Q: The target is NADH dehydrogenase [ubiquinone] 1 alpha subcomplex subunit 2, from Protostomia: MAANAAKALRFGPRLKELRIHLCQKTPASQGVREFIETHYVPVKQSNPNFPILIRECSDIQPRVWARYEFGQESSSSLSNLSKDEVMKVVTQMATA

The starting nanobody, numbered sequentially, is: EVQLVESGGGLVQAGGSLRLSCVASGIISEDTPLAWYRQPPGNERDWVATIYEEDTLYADSVKGRFTVSRDNAKNTLYLQMNSLEPEDTATYYCWDSWDDIWGQGTLVTVSS

Predicted complex (target, then binder):
């Protein structure tokens, strides 16, 4: 048995979908790209049946969108955030 | 087996204060995101507040009146509720994100 349980974000009961938009090349999306490289797999493993949609588009400003129960939505800019700042924003949106 | 147990609910007059506690009966991660939710009678469960890595977030309806805090030494999450309104009447639940564990709830009734 692993003595160290994985410290991975579990999504709260209201969240139904998480979408992340980014550009594969621009500096504004650097932290989002690093976030995906570092954290996507652990987060997905903790939420295996949850839809996490990642889209890369040319010249788009990076942004995260959350869809909640009853059609409620919110979004937040990820432009120029570090990967740790991106993780914090995602955690805050996913546990609301 | 880890359980979360809420306490501190009760009957209070509008304008009053209560402090809710949520005690973990086992070992939980020091850094787990913890949240308070509430379910008003006959309504859906609503988010109230989250604490994660010393950062706190609040639903707009409670911002400025409620304060969430965490005492890791006691494995306890707190919700200080001030300036209570009848609309705050609900069963309050705590939730541990990493373990996906809910408490059984504590009833808060705010009378006018």
């Amino acid at each position: 048995m692993a003595a160290n349980a994985a410290k991975a974000l579990r999504f709260g009961p209201r969240l139904k979908e998480l979408r992340i938009h980014l550009c594969q090349k621009t500096p504004a999306s650097q932290g989002v790209r690093e976030f995906i490289e570092t954290h996507y797999v652990p987060v997905k493993q903790s939420n295996p049946n949850f839809p996490i949609l990642i889209r890369e588009c040319s010249d788009i400003q990076p942004r995260v969108w959350a869809r909640y129960e009853f059609g409620q939505e919110s979004s937040s800019s990820l432009s120029n955030l570090s990967k740790d700042e991106v993780m914090k924003v995602v955690t805050q949106m996913a546990t609301a | 087996e880890v359980q979360l147990v809420e306490s501190g609910g009760g009957l209070v007059q509008a304008g009053g204060s209560l402090r809710l506690s949520c005690v973990a009966s086992g070992i939980i991660s020091e850094d787990t995101p913890l949240a308070w939710y509430r379910q008003p009678p006959g309504n859906e469960r609503d988010w109230v507040a989250t604490i994660y890595e010393e950062d706190t977030l609040y639903a707009d309806s409670v911002k400025g009146r409620f304060t969430v805090s965490r005492d890791n030494a006691k494995n306890t999450l707190y919700l200080q509720m001030n300036s209570l309104e009848p609309e705050d009447t609900a069963t309050y639940y705590c939730w541990d994100s990493w373990d996906d564990i809910w408490g059984q709830g504590t009833l808060v009734t705010v009378s006018s």

A: All structures and binding effects here come from computation, not measurement.

Q: What happens when the binder takes Y to L at position 52 and S to T at position 97?

A: Predicted affinity falls. Originally, Y52 in CDR2 rests against the target's T91, and S97 in CDR3 hydrogen-bonds to the backbone of the target's R10. The variant has no reliable pose, so its contacts are unknown.

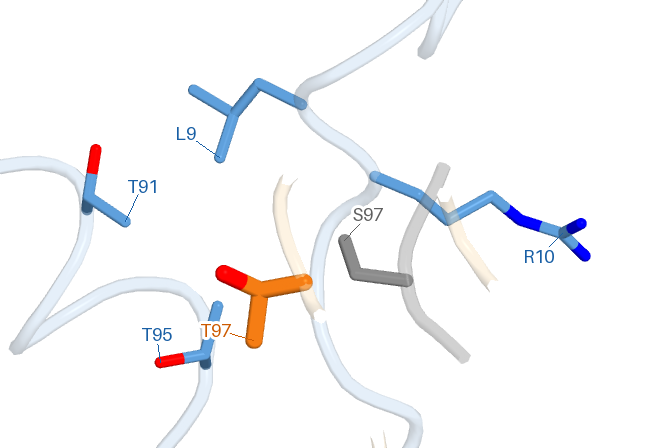
S to T at position 97 near target R10, with old side chains gray, new ones orange and target residues blue. Each close-up shows one of several predicted models, with close polar atoms joined by dashes; the text goes by what most predictions agree on, which may be fewer bonds.

Q: And Y to F at position 52, E to D at 53 and S to D at 97?

A: This is computed to be unfavorable. Binder E53 only grazes target K88, whereas D97 puts a charge where serine meets the target's backbone. With placement uncertain, no single swap can be blamed.

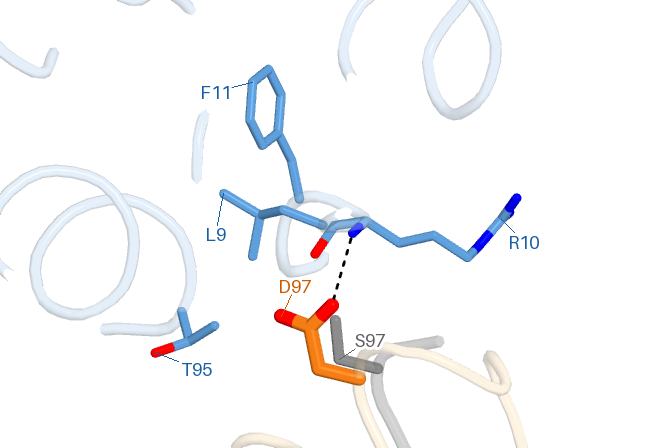
S to D at position 97 near target R10 and F11.

Q: What about P to Y at position 33 with Y to F at 52?

A: The pair is predicted to destabilize the complex. Both original residues, including P33 in CDR1, touch target T91. Tyrosine might crowd that spot, but no dependable pose confirms it.

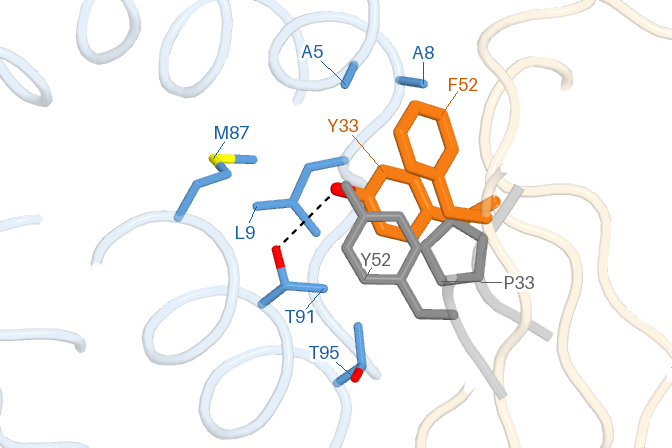
P to Y at position 33 and Y to F at 52 near target L9 and T91.

Q: Suppose we make P to L at position 33, Y to R at 52 and L to E at 57?

A: The modelled interface deteriorates, leaving no clear pose. The original side chains lie against T91 and Q92 on a target helix, where two new charges may be costly to bury.

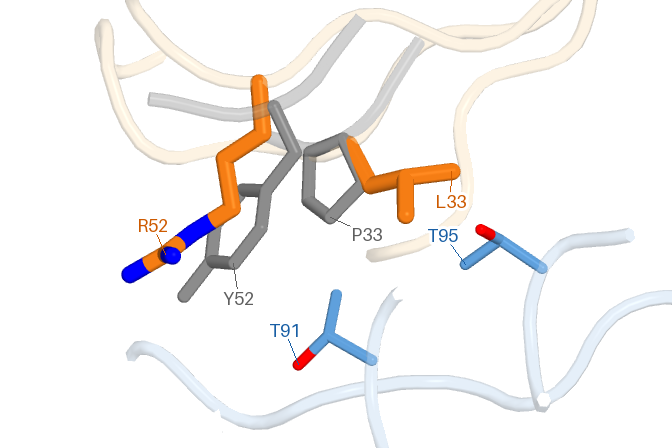
P to L at position 33 and Y to R at 52 near target T91 and T95.

Q: How about D to R at position 55, S to Q at 97 and D to Y at 100?

A: They are predicted to diminish binding, and the binder's placement becomes uncertain. Its D55 forms a salt bridge with target K88, which arginine would presumably repel. The S97 hydrogen bond is also at stake, while D100 only brushes target R10.

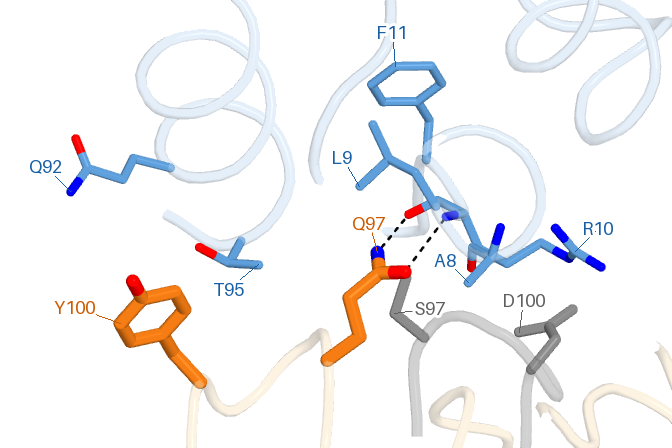
S to Q at position 97 and D to Y at 100 near target R10 and F11.

Q: Y to G at position 52, W to L at 95 and D to N at 100?

A: Predicted affinity drops, with no trustworthy pose. Binder W95 in CDR3 covers the target's F11, G12 and T95. Removing both its ring and that of Y52 probably sacrifices much packing surface.

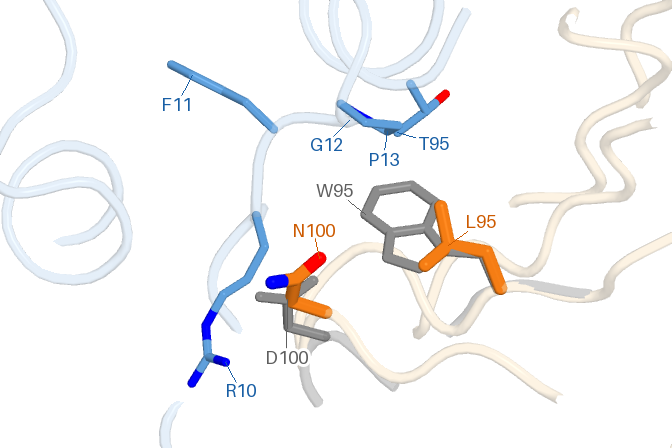
W to L at position 95 and D to N at 100 near target R10, F11 and G12.

Q: What do S to G at position 97 and W to E at 98 do?

A: Together they are computed to be unfavorable. The binder gives up the serine hydroxyl and the ring touching target A8. No settled pose emerges to show which matters.

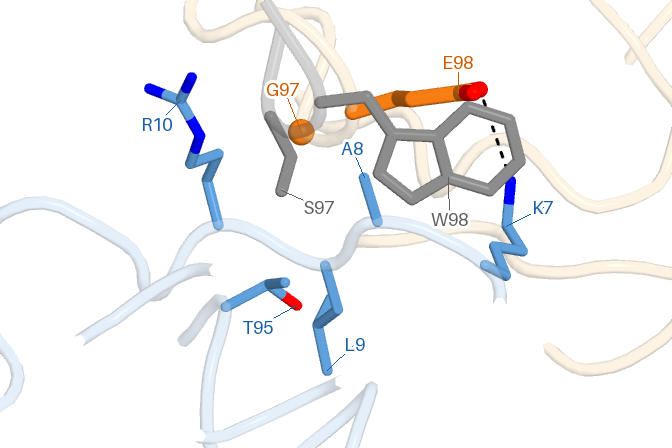
S to G at position 97 and W to E at 98 near target A8 and R10.

Q: And S to Y at position 97 with D to S at 99?

A: The modelled interface worsens and lacks a reliable pose. Binder D99 has no lasting target contact, so suspicion falls on fitting a bulky tyrosine beside the target's R10 backbone.

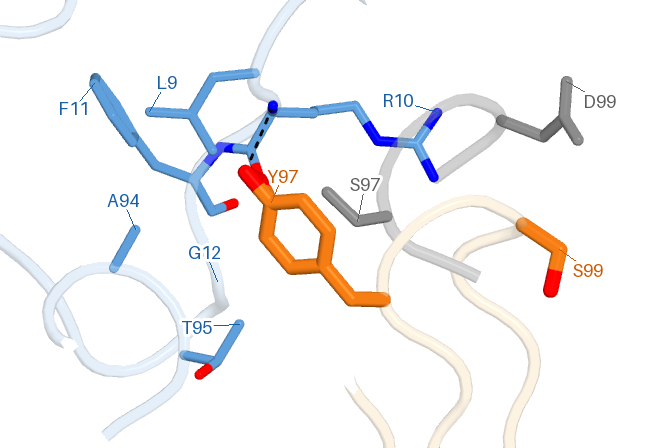
S to Y at position 97 and D to S at 99 near target R10 and F11.

Q: What about P to V at position 33, L to F at 57 and S to G at 97?

A: Predicted affinity rises, making this variant the incumbent. V33 keeps target T91 and adds L9, F57 keeps target Q92 and adds K88, and G97 bonds backbone to backbone with target R10, needing no side chain. The binder's W47 and T50 also gain target T95, and its Y52 reaches M87. Broader nonpolar packing plausibly helps, though the swaps share the credit.

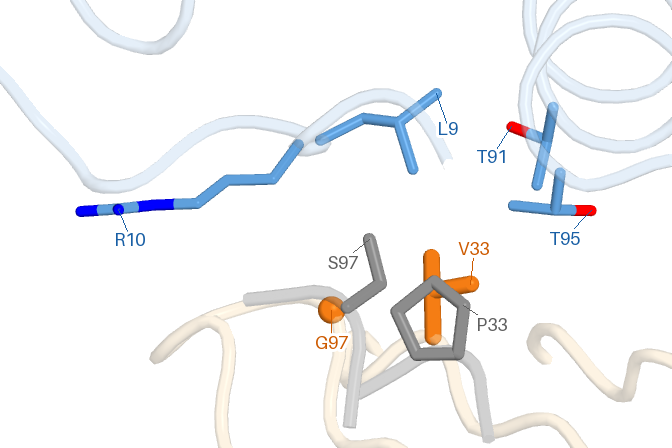
P to V at position 33 and S to G at 97 near target L9, R10 and T91.

Q: From there, F to Y at position 57 and W to M at 98?

A: These are predicted to diminish binding. Y57 adds target T91, while M98 keeps target K7, loses A8 and makes a backbone hydrogen bond to R10. Elsewhere, binder V33 loses T91 and binder W95 trades target T95 for P13; those losses may outweigh the gains.

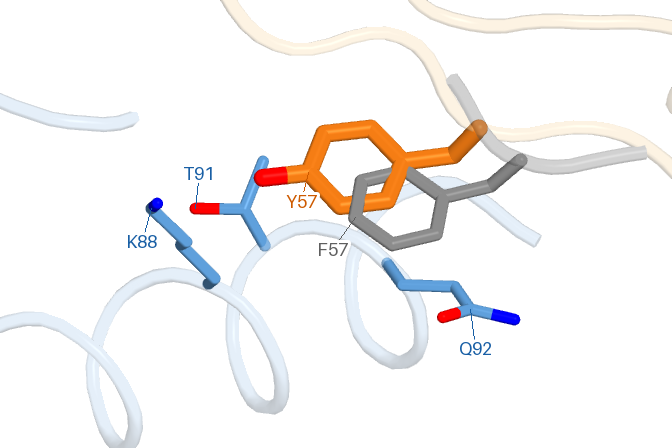
F to Y at position 57 near target K88, T91 and Q92.

Q: V to Y at position 33 with Y to N at 52?

A: The combination is predicted to destabilize the complex. Y33 touches the same target residues as valine, L9 and T91. N52, however, abandons the target's M87, K88 and T91, suggesting that this position benefits from a ring.

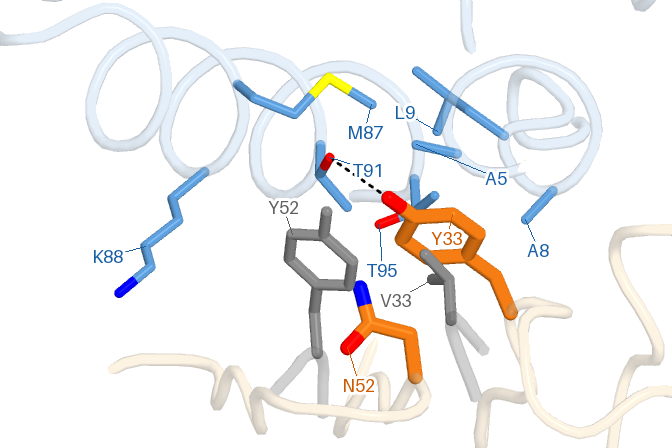
V to Y at position 33 and Y to N at 52 near target L9, M87 and T91.

Q: How do V to I at position 33 and E to D at 53 fare?

A: Predicted affinity falls. I33 retains target L9 but loses T91. In the incumbent, E53 forms a salt bridge with target K88, which the shorter aspartate apparently cannot reach.

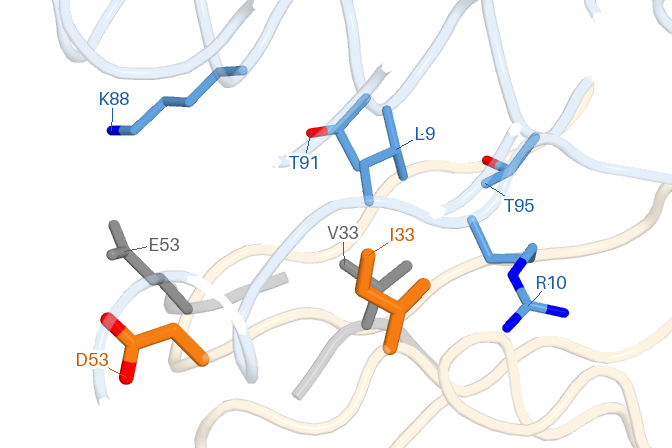
V to I at position 33 and E to D at 53 near target L9, K88 and T91.

Q: And Y to F at position 52 with E to M at 53?

A: The modelled interface improves, giving a new incumbent with a shifted pose. F52 leaves the target's M87 and K88 for A5, A8 and L9, keeping T91. M53 trades the salt bridge for contact with target A5, and V33 exchanges target T91 for R10 and T95. Nonpolar side chains seem to suit this alanine-rich patch. F52 also appears in two earlier losing variants, so its partners probably matter.

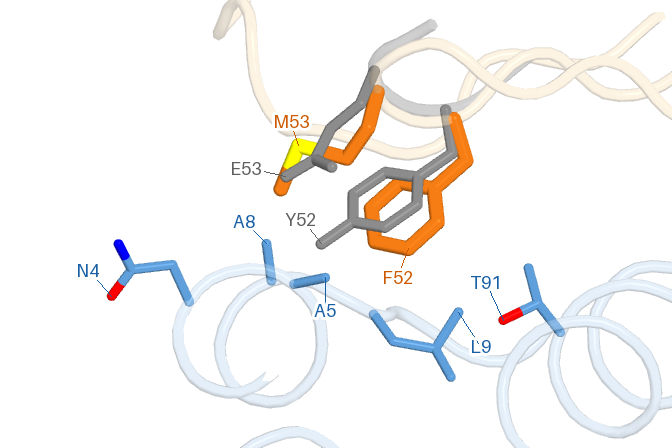
Y to F at position 52 and E to M at 53 near target A5, A8 and L9.

Q: What about E to D at position 30 and W to D at 98?

A: They are predicted to boost binding, and both carry forward. Neither residue at position 30 holds a target contact, and D98 only skims target R10, where tryptophan rested. The contacts don't explain the gain. Attraction to arginine is conceivable, but no salt bridge appears, and E98 belongs to an earlier losing variant.

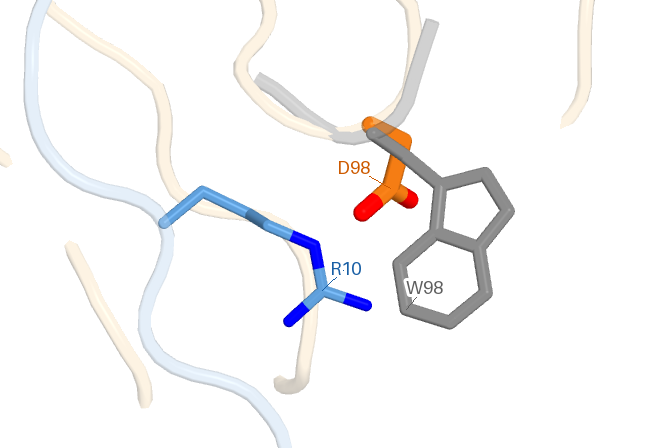
W to D at position 98 near target R10.

Q: F to Y at position 52, F to L at 57 and Y to F at 58?

A: Predicted affinity falls sharply, with no dependable pose. A hydroxyl at 52 may suit the shifted, nonpolar setting poorly, and leucine offers less surface than F57 spreads over target K88, T91 and Q92. Binder Y58 hardly reaches Q92.

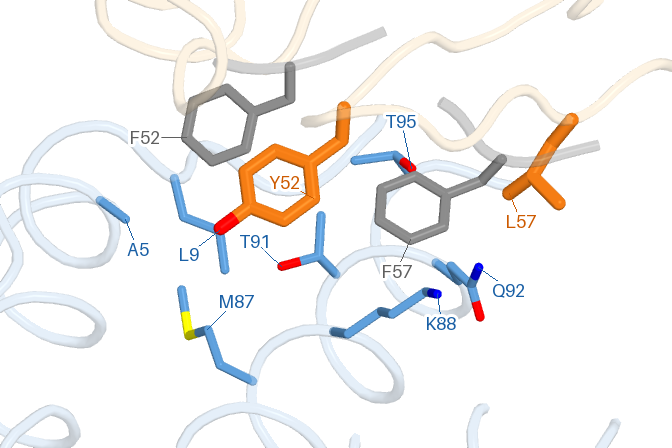
F to Y at position 52 and F to L at 57 near target L9, T91 and Q92.

Q: What follows from F to H at position 52 and W to A at 95?

A: The modelled interface deteriorates badly, and placement is uncertain. Histidine brings polarity to the ring facing target A5, A8 and L9, while alanine removes the ring lying on target G12 and P13. Either could be responsible.

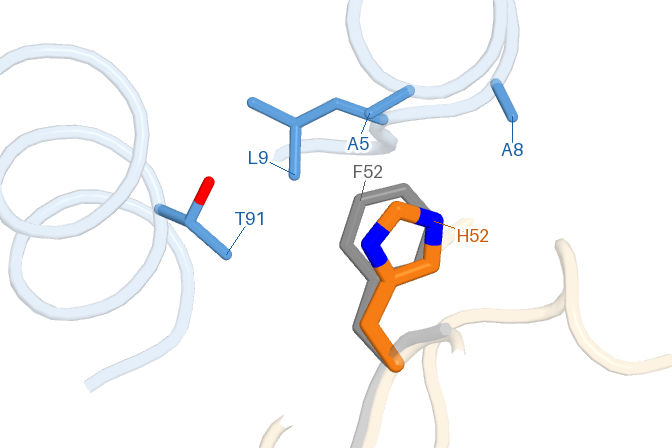
F to H at position 52 near target A5, A8, L9 and T91.

Q: And D to E at position 30, V to P at 33 and F to L at 57?

A: Restoring these starting residues is computed to be strongly unfavorable, with no clear pose. Position 30 has no steady contact, so the likelier cause is disturbing V33, on target L9, R10 and T95, or F57 on the target helix.

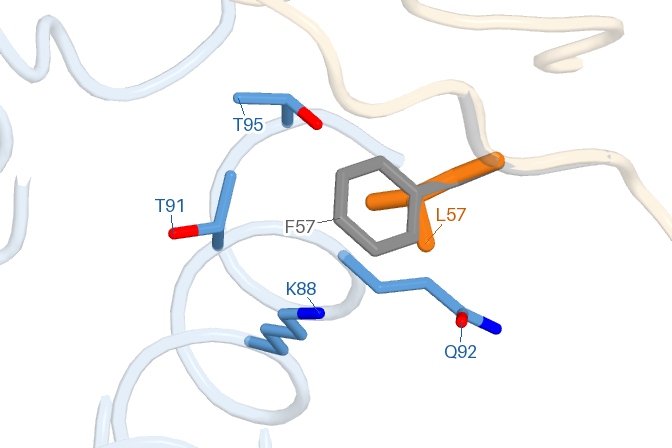
F to L at position 57 near target K88, T91 and Q92.

Q: How about F to K at position 52, F to Y at 57 and D to E at 100?

A: They are predicted to destabilize the complex severely, leaving no reliable pose. Lysine's charge seems ill suited to the target's A5, A8 and L9, though the hydroxyl at 57 may contribute. Binder D100 only grazes target P13.

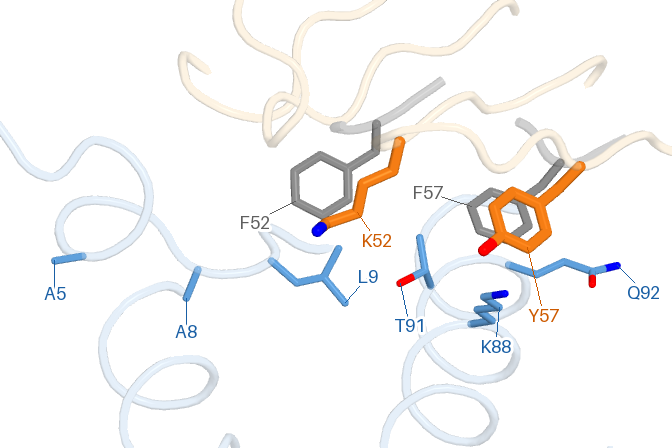
F to K at position 52 and F to Y at 57 near target A5, L9 and Q92.

Q: Which design is best overall?

A: The incumbent carrying D30, V33, F52, M53, F57, G97 and D98 is predicted to bind far better than the start, with a confidently modelled interface: EVQLVESGGGLVQAGGSLRLSCVASGIISDDTVLAWYRQPPGNERDWVATIFMEDTFYADSVKGRFTVSRDNAKNTLYLQMNSLEPEDTATYYCWDGDDDIWGQGTLVTVSS

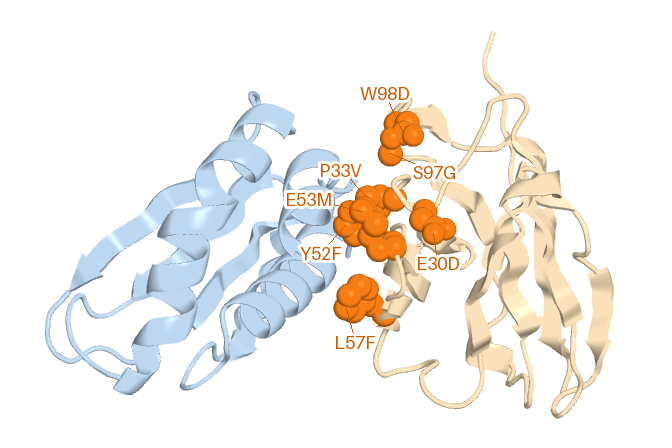
The final complex, with the target pale blue, the binder pale orange and changed side chains as orange spheres.

Q: What does this target want from a binder?

A: The predictions favor nonpolar packing on its helices: F52 and M53 around target A5, F57 along target K88, T91 and Q92, and a compact V33 between target L9 and T95. Beside the target's R10 loop, they favor a minimal G97, with binder W95, Y37 and W102 lying on target P13. Binder Y37 and T50 hydrogen-bond to target T95, and an acidic D55 pairs with target K88. D30 and D98 are favored together, for unclear reasons.

They disfavor variants with small or charged residues at 52, bulk at 33 or 97, a smaller side chain at 57 or 95, or a positive charge at 55. Every swap comes with others, so these preferences remain inferences.